User: The target is a DUF465 domain-containing protein from Bacteria candidate phyla.

Target sequence: MADSEPLIERLAAENHEFRKLREEHRKYEEELATLNSRGFLSADQQWRVSELKKLKLIAKDRMEVIVRQARAGAHA

Starting antibody Fv, numbered sequentially along each chain: VH: QVQLQQSGPRLVRPSQTLSLTCAISGDSISNTEVAWSWIRQSPSRGLEWLGRTFMYNDVFNYYAVSVKSRITVNPDTSRNQFTLQLNSVTPEDTALYYCARANELGIFRIYMDYWGQGTLVTVSS VL: QSALTQPASVSGSPGQSITISCTGTSSIVGNGYDVSWYQQHPDKAPKVLLYDDSYRPSGVSSRFSGSKSGNTASLTISGLQAEDQADYHCSSSTPLFPLVFGGGTKLTVL

Backbone model:
């Protein structure tokens, strides 16, 4: 159960890095959705899908670190 | 304070490999919050980003399309440095080469906050 | 030609304000992706002035400000000083494309 929406919205308003990570994660999702809608992917496109999945995970990992730090009350 | 010290030859013959080293002090090549980049500058092309290495549990390298087939950027954790290797050089590769630390605002939306001193590399027979 | 277009040169007198433009496409500038600005004095490495369109790193004078409208980012230098005479470069990055630099602008302080 992910009831972190108020904290997420506060971070989006106050934390520049968190905002940029969320924007990047969204862009990776959009590119993945575009590529996954194709019936056939070239070798280069298959590599790009793999790369985008890894980048999406990195963005998520970094956002989670920021969220954990905010929940611990470590603002400074 | 972060400092980047470049080293490498200044003259390279055509068809050979250009190799440069960037030694890092005041930070770690393994810092997961930054990336390590090579940029070159010439009168005809201005500043040109070449590629970067980024360490996050794995090594992530990303290269400019214009040099992708010829470039390798390698981190060296034991020496706290990273290298540029550019294969099969031509006179068009003559430029002032910089290494730089990419401060992280997101994974790809980065700016270069610390730069090396620059190395003028001439490719000539 | 660079995908980011800057004027080749601009000039101003001490105390004046000047603006340097950086124009690209919506997929480079106008699509909300970061524009950064660098100052480069002769024989020196570039130094970042602004990132993410308008943010100043610690130690950069508030005389430097940035904005973006449509496909054009702008660097404004107020209260021109002799030491502002330098080359100025814009850059842009996106999550899916490599870092790109503009062709550079030479600022002369008269």
């Amino acid at each position: 159960m992910a009831d972190s929406e108020p904290l997420i919205e506060r971070l989006a308003a106050e934390n520049h890095e968190f905002r940029k990570l969320r924007e990047e994660h969204r862009k990776y999702e959009e590119e993945l959705a575009t590529l996954n809608s194709r019936g056939f992917l070239s070798a280069d496109q298959q590599w790009r899908v793999s790369e985008l999945k890894k980048l999406k995970l990195i963005a998520k990992d970094r956002m989670e670190v920021i969220v954990r730090q905010a929940r611990a009350g470590a603002h400074a | 304070q972060v400092q980047l010290q470049q080293s490498g030859p200044r003259l390279v013959r055509p068809s050979q490999t250009l190799s440069l080293t960037c030694a890092i002090s005041g930070d770690s090549i393994s810092n997961t919050e930054v990336a390590w980049s090579w940029i070159r500058q010439s009168p005809s092309r201005g500043l040109e980003w070449l590629g970067r290495t980024f360490m996050y549990n794995d090594v992530f390298n990303y290269y400019a399309v214009s040099v992708k087939s010829r470039i390798t950027v390698n981190p060296d954790t034991s020496r706290n440095q990273f290298t540029l290797q550019l294969n099969s050089v031509t006179p068009e590769d003559t430029a002032l080469y910089y290494c730089a630390r990419a401060n992280e605002l997101g994974i790809f939306r980065i700016y270069m906050d610390y730069w090396g001193q620059g190395t003028l590399v001439t490719v000539s027979s | 030609q660079s995908a980011l277009t800057q004027p080749a040169s601009v000039s101003g007198s001490p105390g004046q304000s000047i603006t340097i433009s950086c124009t690209g496409t919506s997929s480079i500038v106008g699509n909300g992706y970061d524009v950064s600005w660098y100052q480069q004095h002769p024989d020196k490495a570039p130094k970042v002035l602004l990132y993410d369109d308008s943010y100043r790193p610690s130690g950069v004078s508030s005389r430097f400000s940035g904005s973006k409208s449509g496909n054009t980012a702008s660097l404004t230098i107020s209260g021109l000083q002799a030491e502002d005479q330098a080359d100025y470069h814009c850059s842009s990055s996106t999550p899916l494309f490599p870092l790109v630099f503009g062709g550079g602008t030479k600022l002369t302080v008269l």

Advisor: All structures and binding effects here are computed, and none has been tested by experiment.

User: What does the first trial, heavy-chain E33N + light-chain F97L + P98T, do?

Advisor: Heavy-chain Glu33 only grazes target Arg62, and light-chain Phe97 and Pro98 make no lasting contact. Predicted binding is greatly improved, so this becomes the parent sequence. Light-chain Leu97 packs against target Trp47 and Glu51, and heavy-chain Tyr62 gains a hydrogen bond to that glutamate. Leucine may fit better than the larger ring, though the three substitutions are not separated.

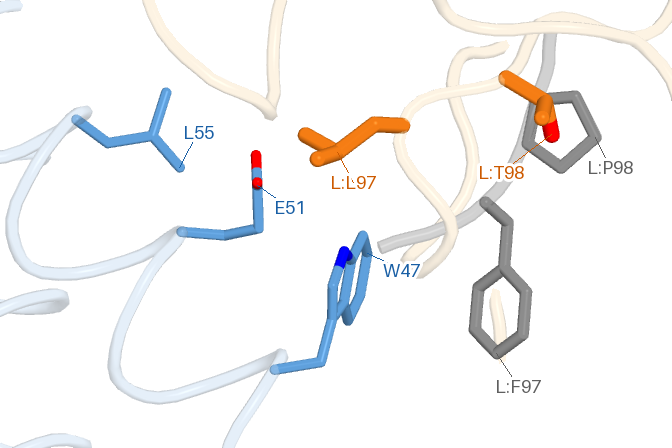
Light-chain F97L + P98T near target Trp47, Glu51 and Leu55, with the old binder overlaid on the new pose, old side chains gray, new ones orange and target residues blue. Only one of the repeated predictions is pictured each time, with dashes for its possible hydrogen bonds; the text goes by what most predictions agree on, which may be fewer bonds.

User: What about heavy-chain E104M + F108E?

Advisor: The binder's Glu104 brushes target Arg62, while its Phe108 lies against target Glu24, Lys27 and Tyr28. The variant is predicted to bind more weakly. In a shifted pose, heavy-chain Glu108 forms a salt bridge with target Lys27 but sits near target Glu24. Repulsion and the lost ring may outweigh that bridge.

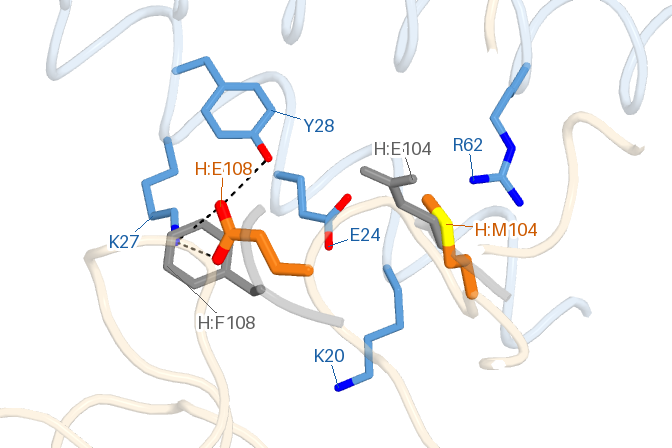
Heavy-chain E104M + F108E near target Glu24, Lys27, Tyr28 and Arg62.

User: And heavy-chain E104M + I107L?

Advisor: Heavy-chain Glu104 skims target Arg62, and heavy-chain Ile107 holds target Tyr28 through packing and a backbone hydrogen bond. By the model, this design is far less likely to bind. No reliable pose emerges, so contacts cannot explain why.

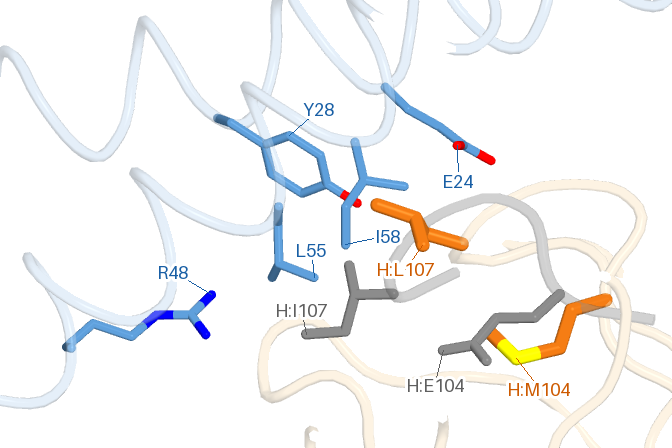
Heavy-chain E104M + I107L with target Glu24, Tyr28 and Leu55.

User: What happens with light-chain Y33G + Y55N?

Advisor: Light-chain Tyr33 just reaches target Arg48, and light-chain Tyr55 rests on target His16. Predicted binding is sharply reduced. The antibody cannot be placed with confidence, so lost aromatic packing is only a possible cause.

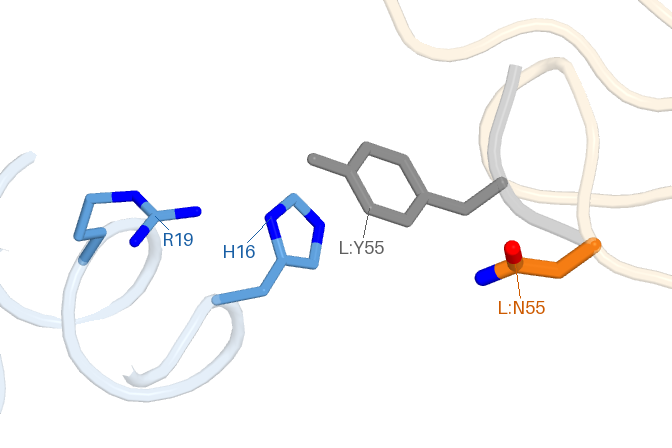
Light-chain Y55N with target His16 and Arg19.

User: How does heavy-chain Y56W + light-chain L97R fare?

Advisor: Heavy-chain Tyr56 contacts target Ile58 and hydrogen-bonds to target Asp61; light-chain Leu97 meets target Trp47 and Glu51. The pair is predicted to impair binding severely. The tryptophan packs but lacks the hydrogen bond, and the arginine turns to target Glu24, Tyr28 and Leu55. Heavy-chain Ile107 loses target Tyr28, suggesting that the new contacts displace better ones.

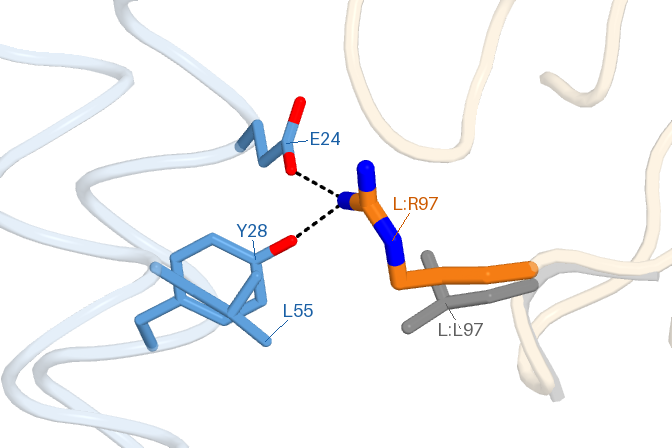
Light-chain L97R near target Glu24, Tyr28 and Leu55, with the old binder overlaid.

User: What about heavy-chain D58E + G106S + F108E?

Advisor: In the binder, Asp58 has no steady partner, Gly106 grazes target Glu24, Tyr28 and Arg62, and Phe108 covers target Glu24, Lys27 and Tyr28. Predicted binding is reduced. The serine hydrogen-bonds to target Glu24 and heavy-chain Glu108 to target Tyr28, but heavy-chain Ile107 lets go of that tyrosine. The new polar bonds may not repay the lost packing.

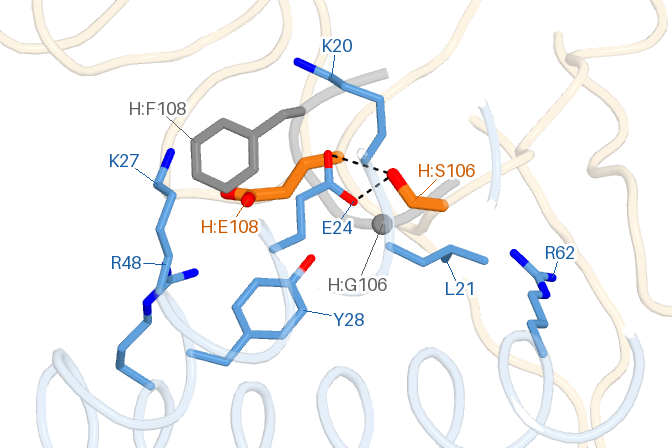
Heavy-chain G106S + F108E near target Glu24, Lys27 and Tyr28.

User: And heavy-chain Y56Q + L105G?

Advisor: Heavy-chain Tyr56 engages target Ile58 and Asp61, while heavy-chain Leu105 lies against target Glu17, Lys20 and Leu21. The result is much less likely to bind, by the model. There is no dependable pose to inspect, but both substitutions remove nonpolar surface, and glycine may loosen the loop.

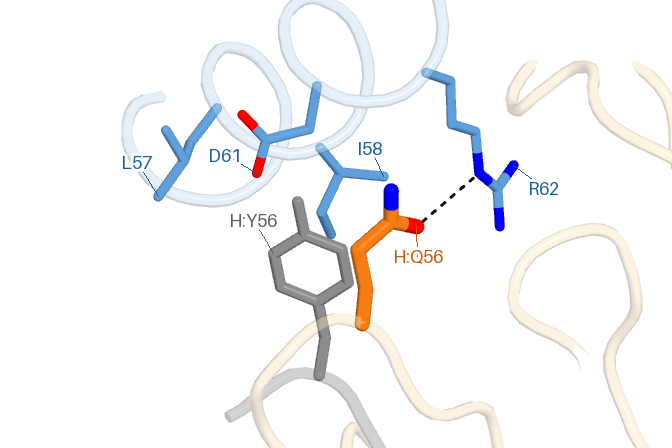
Heavy-chain Y56Q with target Leu57, Ile58 and Asp61.

User: What does heavy-chain G106S + I107L do?

Advisor: Heavy-chain Gly106 lightly touches target Glu24, Tyr28 and Arg62, and heavy-chain Ile107 holds that same tyrosine. This design is predicted to bind more tightly and becomes the parent sequence. The serine hydrogen-bonds to target Glu24, while the leucine keeps the packing and backbone bond to target Tyr28 and reaches target Arg48. The gain may come from adding contacts while preserving old ones. Both substitutions appeared in weaker designs, so their partners evidently matter.

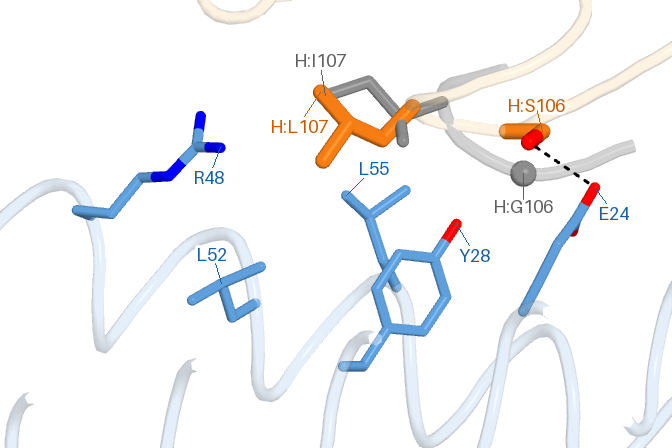
Heavy-chain G106S + I107L near target Glu24, Tyr28 and Arg48.

User: How about heavy-chain L105I + F108E?

Advisor: Heavy-chain Leu105 now only skims target Leu55, Ile58 and Arg62; heavy-chain Phe108 still covers target Glu24, Lys27 and Tyr28. These substitutions are predicted to impair binding. The isoleucine packs against target Glu17 and Leu21, and the glutamate bonds to target Tyr28 and Arg48. Heavy-chain Leu107 loses target Tyr28, so the glutamate may be rearranging the loop unfavorably.

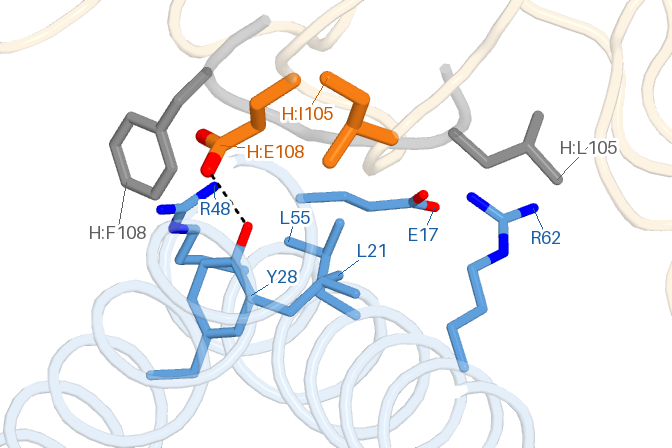
Heavy-chain L105I + F108E near target Glu17, Leu21, Tyr28 and Arg48, with the old binder overlaid.

User: And heavy-chain S106A + R109S?

Advisor: Heavy-chain Ser106 hydrogen-bonds to target Glu24. Heavy-chain Arg109 forms salt bridges with target Glu17 and Glu24 and leans on target Lys20. Predicted binding is greatly reduced. The pose moves, with the alanine against target Lys20 and Leu21 and the new serine lacking steady contact. Losing polar partners for the target's acidic patch is the likely cost.

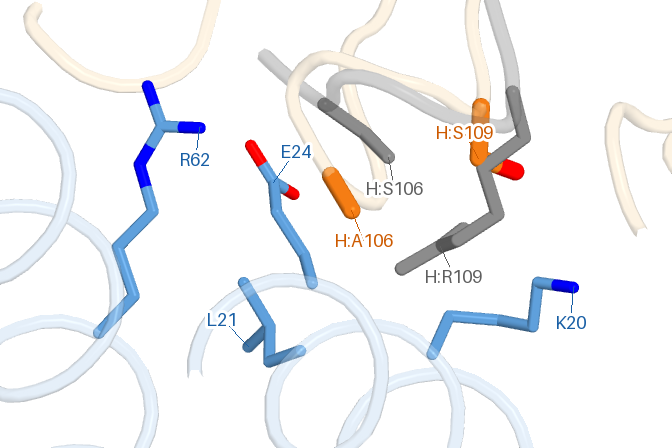
Heavy-chain S106A + R109S near target Lys20, Leu21 and Glu24, with the old binder overlaid.

User: What happens with heavy-chain L105I + light-chain L96H?

Advisor: Heavy-chain Leu105 grazes target Leu55, Ile58 and Arg62, and light-chain Leu96 has no stable contact. By the model, the variant is more likely to bind, making it the parent sequence. The isoleucine packs against target Ile58 and the histidine brushes target Arg48, although heavy-chain Tyr56 loses its packing with target Asp61. Isoleucine's branching may suit this nonpolar surface, but either substitution could be responsible.

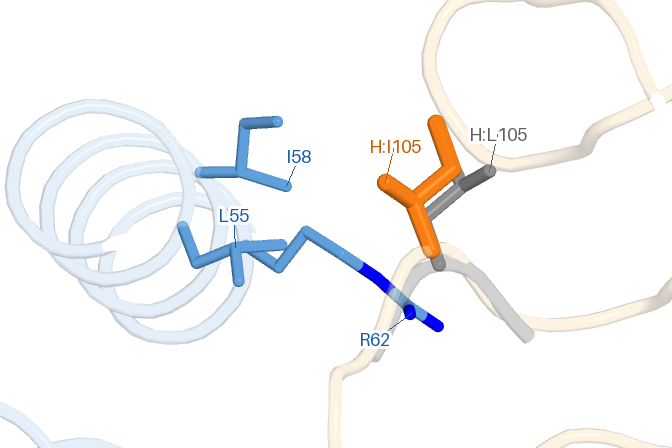
Heavy-chain L105I near target Leu55, Ile58 and Arg62.

User: What about heavy-chain D58E + F108E?

Advisor: Heavy-chain Asp58 has no lasting contact, whereas heavy-chain Phe108 sits against target Glu24, Lys27 and Tyr28. The design is predicted to bind much more weakly. Heavy-chain Glu58 finds no partner, and heavy-chain Glu108 bonds to target Tyr28 and Arg48. Meanwhile, heavy-chain Glu104 loses a salt bridge with target Arg62. Replacing the ring with a charge again seems to disturb nearby contacts.

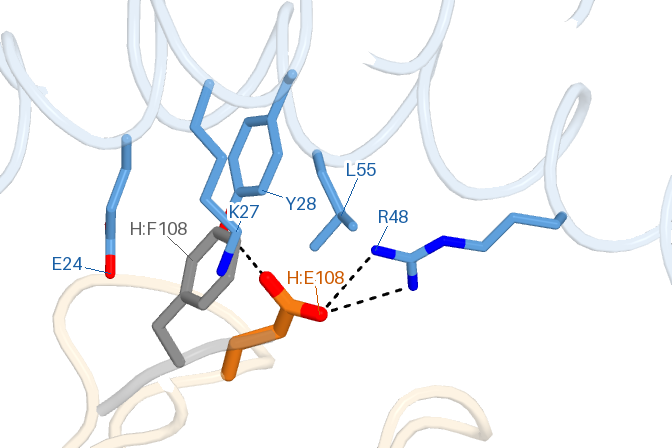
Heavy-chain F108E near target Glu24, Lys27, Tyr28 and Arg48.

User: And heavy-chain E104M + R109S + light-chain S93R?

Advisor: Heavy-chain Glu104 pairs with target Arg62, though close to target Glu17. Heavy-chain Arg109 bridges target Glu17 and Glu24, and light-chain Ser93 has no steady contact. Predicted binding is strongly reduced. Light-chain Arg93 pairs with target Glu24, but the pose changes and heavy-chain Tyr62 loses its bonds to target Glu51 and Lys54. An arginine placed elsewhere apparently cannot make up for the missing charge pairs.

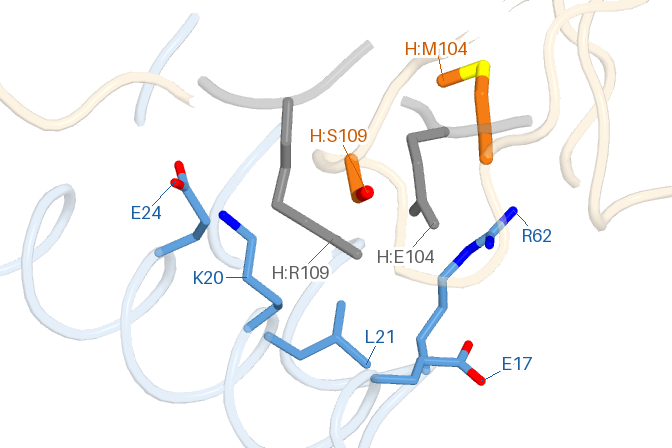
Heavy-chain E104M + R109S near target Glu17, Glu24 and Arg62.

User: How does heavy-chain F108E + R109S + light-chain I28D fare?

Advisor: Heavy-chain Phe108 and Arg109 together span target Glu17, Lys20, Glu24, Lys27 and Tyr28; light-chain Ile28 makes no stable contact. This combination is predicted to impair binding. The antibody repositions, with the new glutamate pairing with target Lys27 beside target Glu24, the serine scarcely touching and the aspartate unengaged. A more negative loop probably suits the acidic patch poorly.

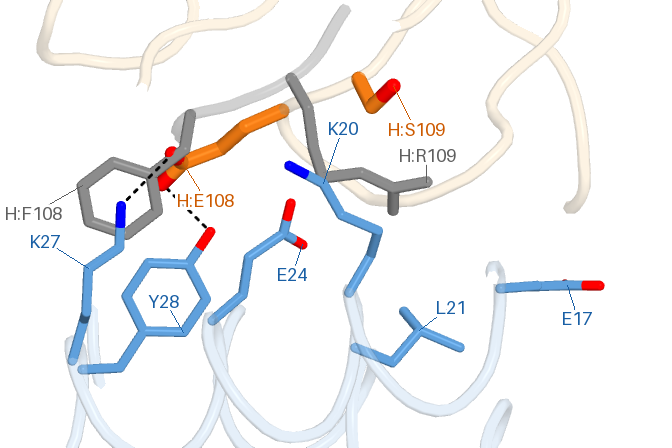
Heavy-chain F108E + R109S near target Glu17, Glu24, Lys27 and Tyr28.

User: What does heavy-chain D58E + R109S + light-chain S93G do?

Advisor: Of the three original residues, only heavy-chain Arg109 holds the target steadily, at its Glu17, Lys20 and Glu24. The variant is far less likely to bind, by the model. In an altered pose, heavy-chain Glu58 gains a salt bridge with target Lys54, while the serine and glycine have no partners. That bridge seems insufficient to replace the arginine's.

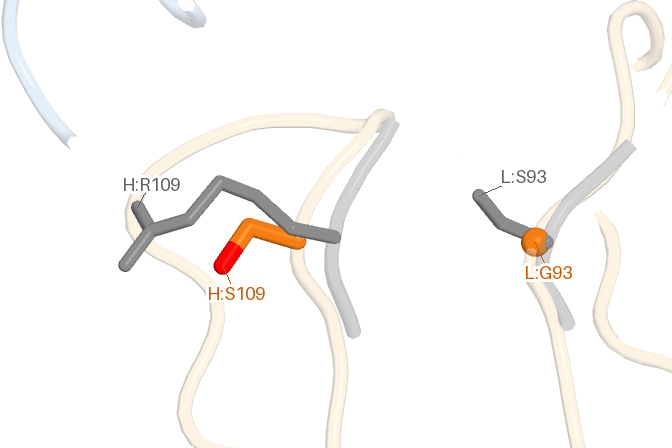
Heavy-chain R109S + light-chain S93G, with the old binder overlaid and no target residue close enough to draw.

User: And light-chain P95S + L99S?

Advisor: Light-chain Pro95 has a backbone hydrogen bond to target Arg48, and light-chain Leu99 has no lasting contact. The design is predicted to bind far more weakly. The backbone bond survives, but light-chain Leu97 trades target Trp47 for target Leu55, and heavy-chain Tyr62 loses its bond to target Lys54. The replaced residues may help by holding the loop in shape.

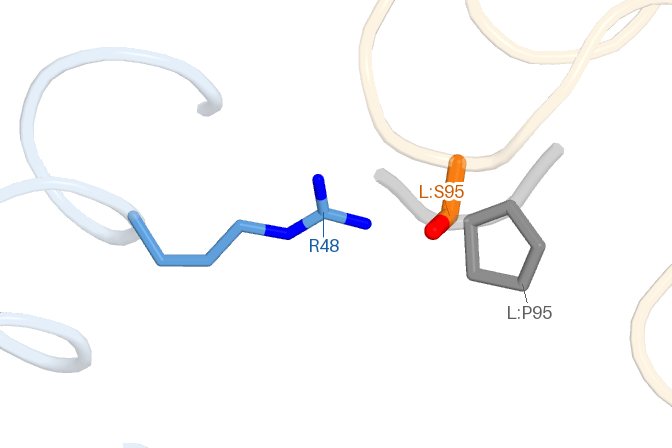
Light-chain P95S near target Arg48.

User: Which design is best overall?

Advisor: It carries heavy-chain E33N + L105I + G106S + I107L and light-chain L96H + F97L + P98T. It has a confidently modeled interface and is predicted to bind much more tightly than the starting antibody.

Final sequence: VH: QVQLQQSGPRLVRPSQTLSLTCAISGDSISNTNVAWSWIRQSPSRGLEWLGRTFMYNDVFNYYAVSVKSRITVNPDTSRNQFTLQLNSVTPEDTALYYCARANEISLFRIYMDYWGQGTLVTVSS VL: QSALTQPASVSGSPGQSITISCTGTSSIVGNGYDVSWYQQHPDKAPKVLLYDDSYRPSGVSSRFSGSKSGNTASLTISGLQAEDQADYHCSSSTPHLTLVFGGGTKLTVL

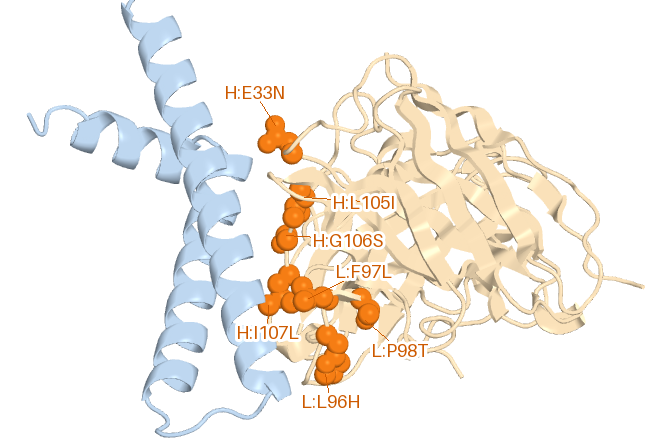
The final complex, with the target pale blue, the binder pale orange and side chains that differ from the start as orange spheres.

User: What does this target want from a binder?

Advisor: The predictions favor a heavy-chain loop combining nonpolar packing with matched polar groups. Its aliphatic Ile105 and Leu107 meet target Ile58 and Tyr28, and its aromatic Phe108 covers target Glu24, Lys27 and Tyr28. Its Ser106 offers a hydroxyl to target Glu24, its Arg109 a positive charge to target Glu17 and Glu24, and its Glu104 a negative charge to target Arg62.

Around that loop, they favor tyrosines that both pack and hydrogen-bond: heavy-chain Tyr56 at target Ile58 and Asp61, and heavy-chain Tyr62 at target Glu51 and Lys54. The light chain adds Leu97 against target Trp47, Tyr55 against target His16, Asp34 opposite target Lys20, and Pro95 at target Arg48.

The predictions argue against heavy-chain F108E, R109S and E104M, and against stripping out contacting tyrosines or replacing light-chain Pro95 with serine or light-chain Leu97 with arginine, though all were tried only alongside other substitutions. In these models, a new salt bridge does not pay when it comes at the cost of established contacts.